Designing a minibinder for a DUF1540 domain-containing protein

A phenylalanine stands out among the loops of the target, a bacterial DUF1540 domain-containing protein, offering an aromatic ring amid smaller nonpolar and polar side chains. An 86-residue minibinder faces these loops with two helices. All structures and binding effects described here come from computation, not from measurement.

Target sequence: MTTATAPVSTCAATACAFNDSQSCTAVAITVGGVTGSASCTTFAELDVRAGLSDGRGQVGACHRVDCVHNSNLLCSASGIEVADSAACTTYEAR

Starting binder: NHYGLLLKRRRASMIIGNTTYEVELNLYSSGVWEVDIEAYDSKTGEMLDRIEVESTSPKEVINEVQRQVHPDVLEMFINLLKEIRQ

A model of the two together, with the target as the first chain:
């Protein structure tokens, strides 16, 4: 089994337009943030819901190159968890 | 075009690697949302790709854009959408 990038396992940021019952329905997300933290920057509070029934919420770009799971700007973890603040709680600095 | 009067327009651009992405988001009086996304070689200016999406449903526009673009470009598009809808 070959996995190129991690899915979003759960997302507690229920205000996000792509959140459906604590699952991410975007096709792919971007993880960014500042030194010492990581967050889903795809997070969007909109007055309309979005997302696809076959969307997986995979990490399509991770700019936290200091994370032990970052592999070629993708995520090698088995999945990530996103907090209600949009923080990636799977982030682990090297 | 048949969409009526242009009510709002927003544009943004970003560079990923050697490619410049430009997004234009329009809202027309008919209720149509129109998105035009162009990709250019940043050095030569050669157009590498162009994506056009239109719909009266903002959900459908968002979903079609996300099928076709890098997630950083999606973020840029979402920011434009928020600007128009405020």
């Amino acid at each position: 089994m070959t996995t190129a990038t991690a899915p979003v396992s759960t997302c507690a940021a229920t205000a996000c337009a792509f959140n459906d019952s604590q699952s991410c329905t975007a096709v792919a997300i971007t993880v960014g943030g500042v030194t010492g933290s990581a967050s889903c920057t795809t997070f969007a509070e909109l007055d309309v819901r979005a997302g696809l029934s076959d969307g997986r919420g995979q990490v399509g770009a991770c700019h936290r190159v200091d994370c032990v799971h970052n592999s070629n700007l993708l995520c090698s973890a088995s999945g990530i968890e996103v907090a209600d603040s949009a923080a990636c709680t799977t982030y682990e600095a090297r | 075009n048949h969409y009526g009067l242009l009510l709002k327009r927003r544009r943004a651009s970003m560079i990923i690697g050697n490619t410049t992405y430009e997004v234009e988001l329009n809202l027309y009086s008919s209720g149509v949302w129109e998105v035009d996304i162009e990709a250019y070689d940043s050095k030569t200016g050669e157009m590498l790709d162009r994506i056009e999406v239109e719909s009266t449903s903002p959900k459908e526009v968002i979903n079609e854009v996300q099928r076709q673009v890098h997630p950083d470009v999606l973020e840029m598009f979402i920011n434009l959408l928020k600007e128009i809808r405020q």

Each trial mutates the binder and is compared with the parent sequence, the best design up to that point. Mutations carry forward only where stated.

Trial 1. What do P71L and R85A, at opposite ends of helix 2, do together? Result: The variant ranks far worse. In the parent sequence, Pro71 nestles against target Ala28, Ile29 and Gly60, and Arg85 forms a salt bridge with target Asp47. The variant has no reliable placement, which could reflect losing the compact ring, the charge or both.

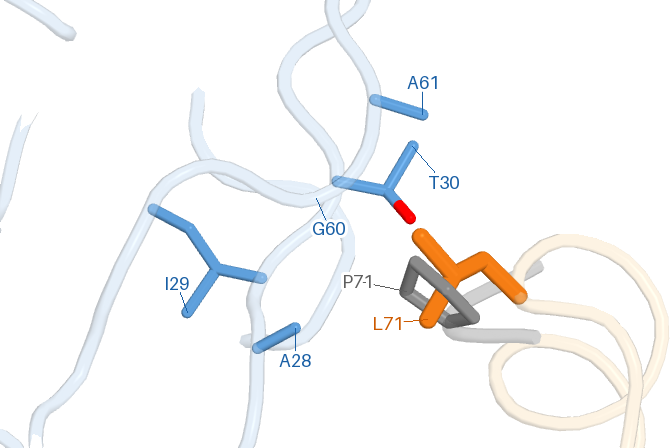
P71L beside target Ala28, Ile29 and Gly60, with the old side chain gray, the new one orange and target residues blue. Dashes in these pictures mark polar contacts in a single prediction; some don't hold up in repeat predictions, and the text doesn't count them.

Trial 2. How does N63Y in helix 1 fare? Result: It ranks about the same. Binder Asn63 touches target Gly51 and Leu52 and hydrogen bonds to that glycine's backbone, whereas tyrosine keeps only the leucine contact. The hydrogen bond seems dispensable, though other contacts also shift, including a new one between binder Ile78 and target Phe18.

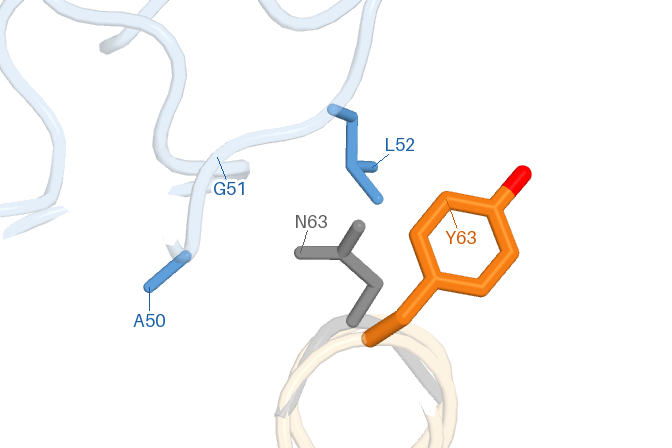
N63Y beside target Gly51 and Leu52.

Trial 3. What follows from I62M in helix 1? Result: The mutation is predicted to destabilize the complex. Binder Ile62 rests on target Phe18 and Ala50, while the methionine variant finds no convincing fit. Both side chains are nonpolar, so a branched shape may suit this spot better than a long, flexible one.

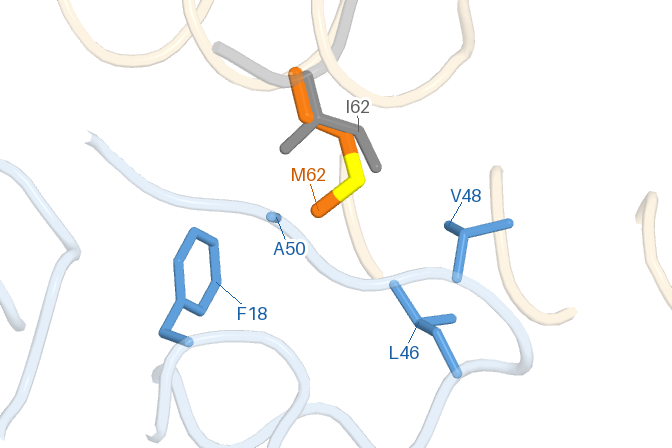
I62M near target Phe18 and Ala50.

Trial 4. What if Q66W in helix 1 accompanies P71F in helix 2? Result: The design is far less likely to bind, by the model. Binder Gln66 normally hydrogen bonds to the backbone of target Val27, with binder Pro71 close by on the same loop. The variant's position is uncertain, and either large ring might crowd that loop.

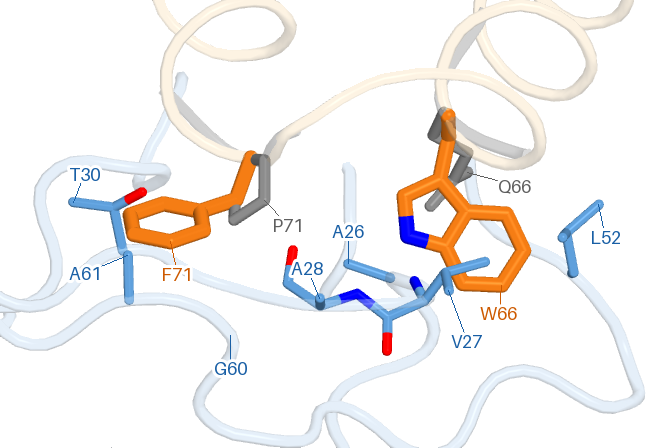
Q66W and P71F laid onto the parent sequence's pose, near target Val27, Ala28 and Gly60.

Trial 5. How do P58L and R67L, both in helix 1, compare? Result: They are predicted to stabilize the complex and enter the parent sequence. Leu58 packs against target Val48, which proline only grazes, and Leu67 takes over arginine's contact with target Leu52. Binder Lys82 also moves from target Leu46 to Ala44. Both leucines plausibly suit their nonpolar partners, but their contributions cannot be separated.

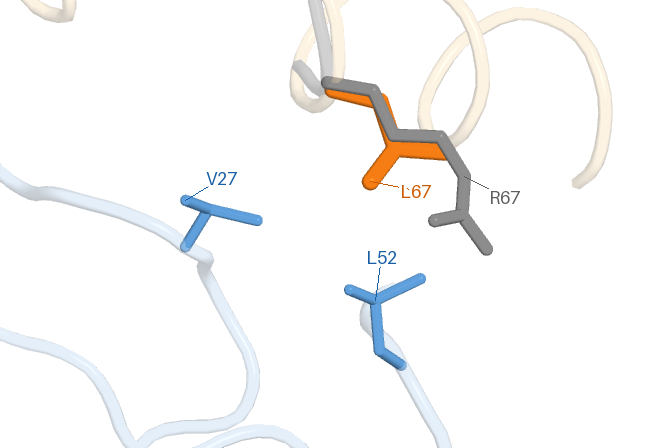
R67L beside target Val27 and Leu52.

Trial 6. What happens with I62E and Q66N in helix 1? Result: A much weaker binder is expected. No dependable bound arrangement emerges. Glutamate brings charge to a position facing nonpolar target Phe18 and Ala50, and the shorter asparagine may miss glutamine's hydrogen bond to target Val27. Either could be responsible.

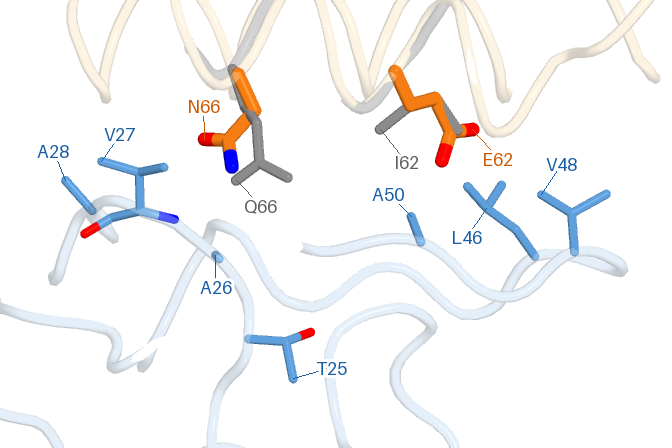
I62E and Q66N laid onto the parent sequence's pose, near target Val27, Leu46 and Ala50.

Trial 7. Where does L58F in helix 1 with D72H in helix 2 rank? Result: The pair ranks far worse. In the parent sequence, Leu58 meets target Val48, and Asp72 hydrogen bonds to target Thr30 and His63. The variant cannot be placed with confidence, so added bulk and disturbed hydrogen bonding remain only possible causes.

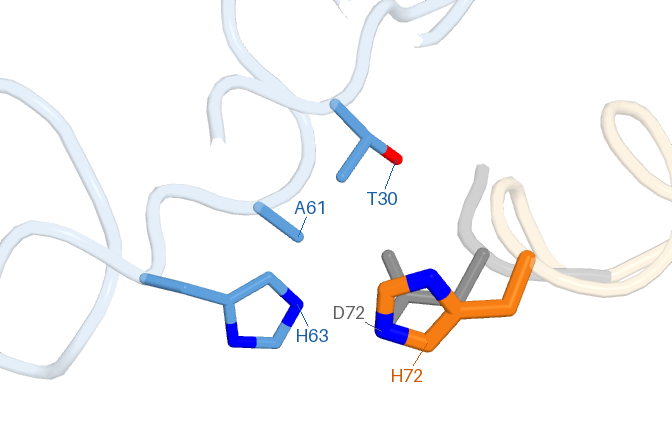
D72H near target Thr30, Ala61 and His63.

Trial 8. What is the effect of K59F in helix 1 and L74Y in helix 2? Result: They are predicted to destabilize the complex greatly. Lys59 only brushes target Arg49 and Ala50, as Leu74 does target Ala28 and Thr42. The variant lacks a trustworthy pose, and these light contacts do not explain the drop.

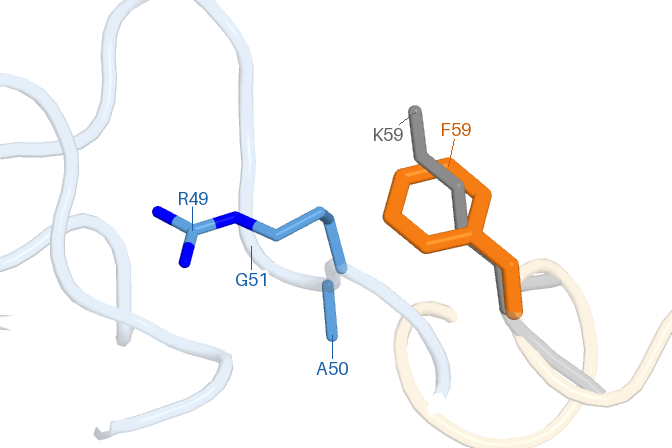
K59F laid onto the parent sequence's pose, beside target Arg49 and Ala50.

Trial 9. What does L74Q in helix 2 do on its own? Result: It makes binding less likely, by the model. Leucine skims target Ala28 and Thr42, while glutamine skims target Phe18. Binder Pro71 and Asp72 lose their backbone hydrogen bonds to target Thr30, suggesting that the nonpolar leucine helps seat the start of this helix.

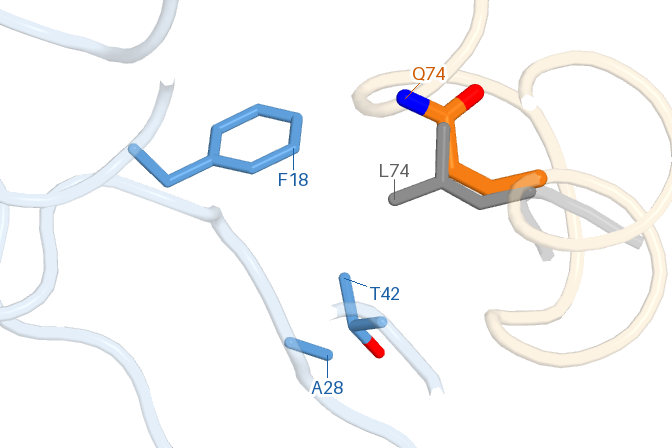
L74Q among target Phe18, Ala28 and Thr42.

Trial 10. How does the design respond to N63Q in helix 1 and P71Y in helix 2? Result: It is expected to be a far weaker binder. In the parent sequence, Asn63 hydrogen bonds to target Gly51, and Pro71 fits against target Ala28, Ile29 and Gly60. No clear binding mode remains. Tyrosine may be too large for proline's place, though the glutamine could also contribute.

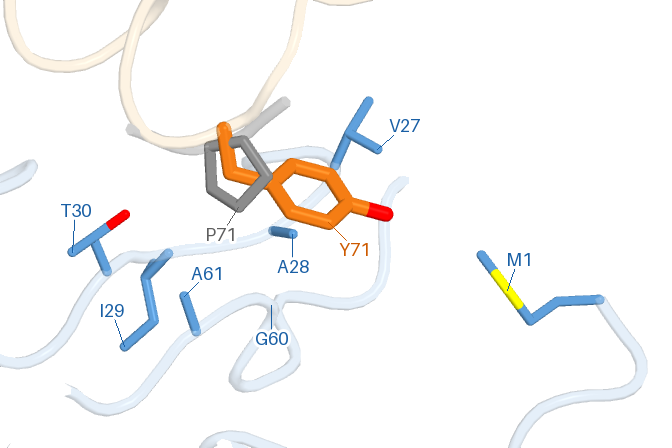
P71Y near target Ala28, Ile29, Thr30 and Gly60.

Trial 11. What comes of L58V in helix 1? Result: The ranking is essentially unchanged, and leucine stays. Valine still reaches target Val48, so either branched nonpolar side chain appears adequate here.

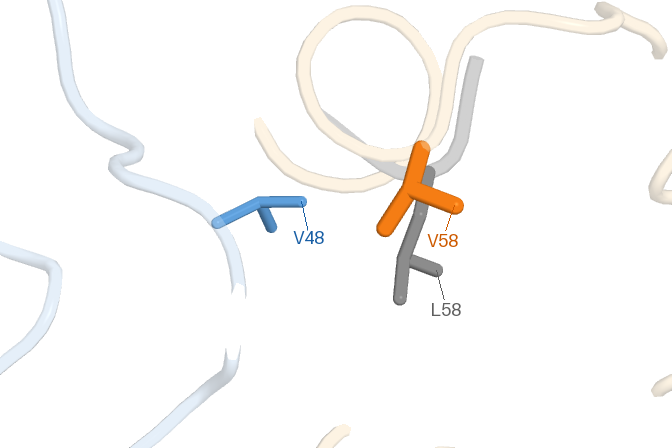
L58V beside target Val48.

Trial 12. What about N63F in helix 1 with L74F in helix 2? Result: This variant ranks worse. Its docking is uncertain. Phenylalanine cannot make binder Asn63's hydrogen bond to target Gly51, but tyrosine loses it harmlessly in trial 2. That points tentatively to the bulk of binder Phe74, which replaces a leucine lying near target Ala28 and Thr42.

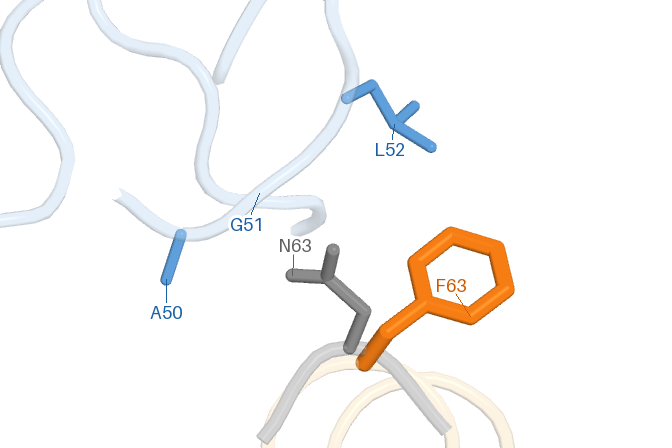
N63F beside target Gly51 and Leu52.

Trial 13. How do I62L in helix 1 and I78T in helix 2 perform? Result: Predicted stability is about level, and neither is kept. Leu62 holds on to target Ala50 but trades target Phe18 for Leu46, while Thr78 settles against target Ala44, which isoleucine hardly reaches. Binder Leu74 now meets target Phe18, so the packing seems to be redistributed without net gain.

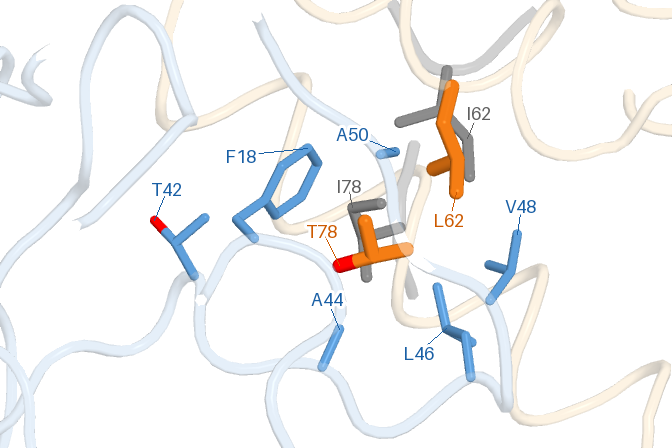
I62L and I78T among target Phe18, Ala44, Leu46 and Ala50.

Trial 14. What if D72H in helix 2 is paired with Q86Y at the binder's tail? Result: Weaker binding is expected. Unlike glutamine, Tyr86 engages target Leu46 and Asp47. His72 keeps a hydrogen bond to target His63 but loses aspartate's bonds to target Thr30, and binder Pro71 loses its own bond to that threonine. These losses may outweigh the new tail contacts.

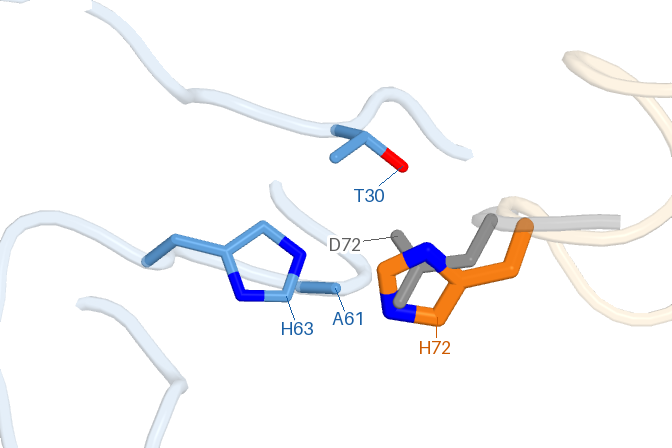
D72H beside target Thr30 and His63.

Trial 15. How does D72F in helix 2 fare alone? Result: It is predicted to destabilize the complex. The ring lies against target Thr30 and Ala61, but aspartate's hydrogen bonds to target Thr30 and His63 vanish. Nonpolar packing appears to be a poor substitute at this polar patch.

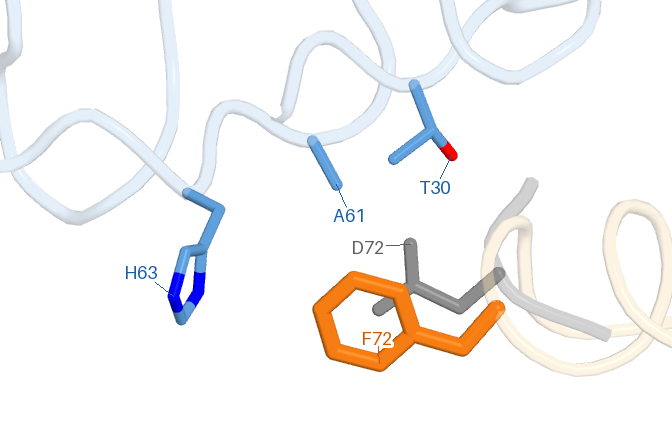
D72F near target Thr30, Ala61 and His63.

Trial 16. What do Q66I in helix 1 and R85K in helix 2 do together? Result: The design is more likely to bind, by the model, and becomes the parent sequence. Ile66 gives up glutamine's hydrogen bond to target Val27 and instead contacts target Phe18, Gly51 and Leu52. Lys85 forms a salt bridge with target Asp47, whereas Arg85 by this stage has no steady partner. Nonpolar packing, charge pairing or both could account for the gain.

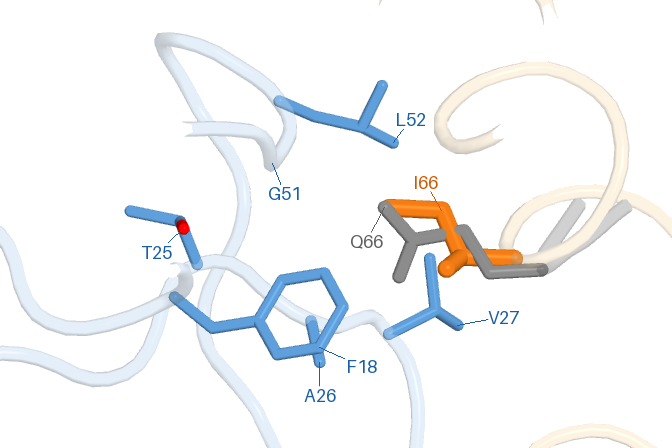
Q66I among target Phe18, Val27, Gly51 and Leu52.

Trial 17. What follows from E75V in helix 2? Result: It ranks far better and is kept. Glutamate hydrogen bonds to target Thr41, while valine leans on target Thr42. Binder Ile66 gains target Ala26 and Val27 as it leaves Gly51, and binder Lys59 reaches target Ala50. A small uncharged side chain may avoid the cost of burying a charge and let both helices settle closer.

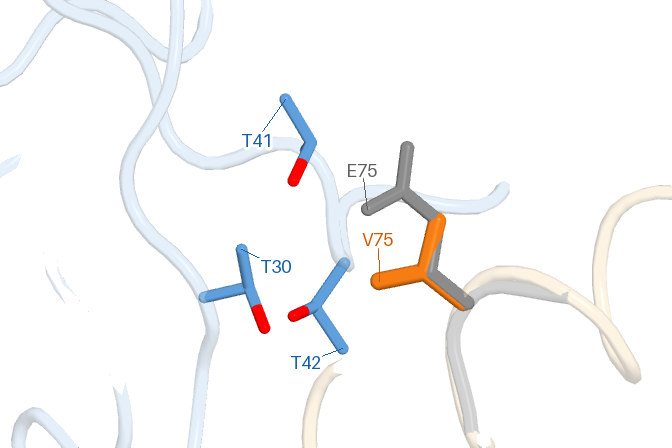
E75V beside target Thr41 and Thr42.

The best design overall carries P58L, Q66I, R67L, E75V and R85K. It ranks far better than the start, and its interface is predicted with confidence.

Final binder: NHYGLLLKRRRASMIIGNTTYEVELNLYSSGVWEVDIEAYDSKTGEMLDRIEVESTSLKEVINEVILQVHPDVLVMFINLLKEIKQ

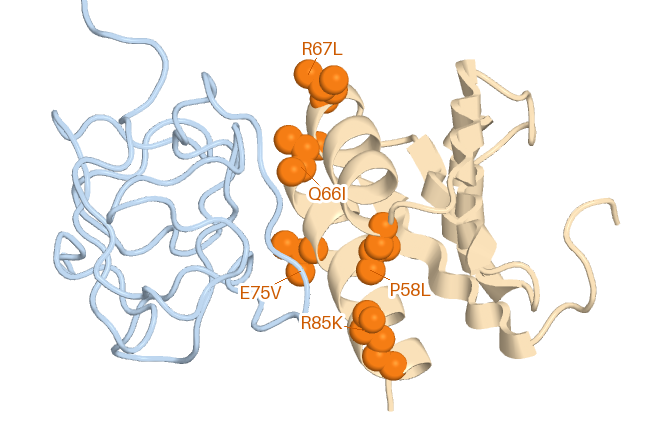
The final complex, with the target pale blue, the binder pale orange and side chains that differ from the start as orange spheres.

What does this target want from a binder? On helix 1, the predictions favor branched nonpolar side chains: leucine or valine at 58 for target Val48, isoleucines at 62 and 66 around target Phe18, and leucine at 67 for target Leu52. On helix 2, they favor Pro71 and Asp72 at the loops bearing target Thr30 and His63, followed by Leu74, Val75 and Ile78 over target Thr42, and Lys85 opposite target Asp47. Of the retained mutations, only E75V has its predicted benefit shown in isolation.

The predictions disfavor methionine at binder position 62, phenylalanine at 72, glutamine at 74 and glutamate at 75. Replacing binder Pro71, or placing a charge at 62, histidine at 72 or an aromatic ring at 74, also looks unfavorable, although that evidence comes only from paired mutations.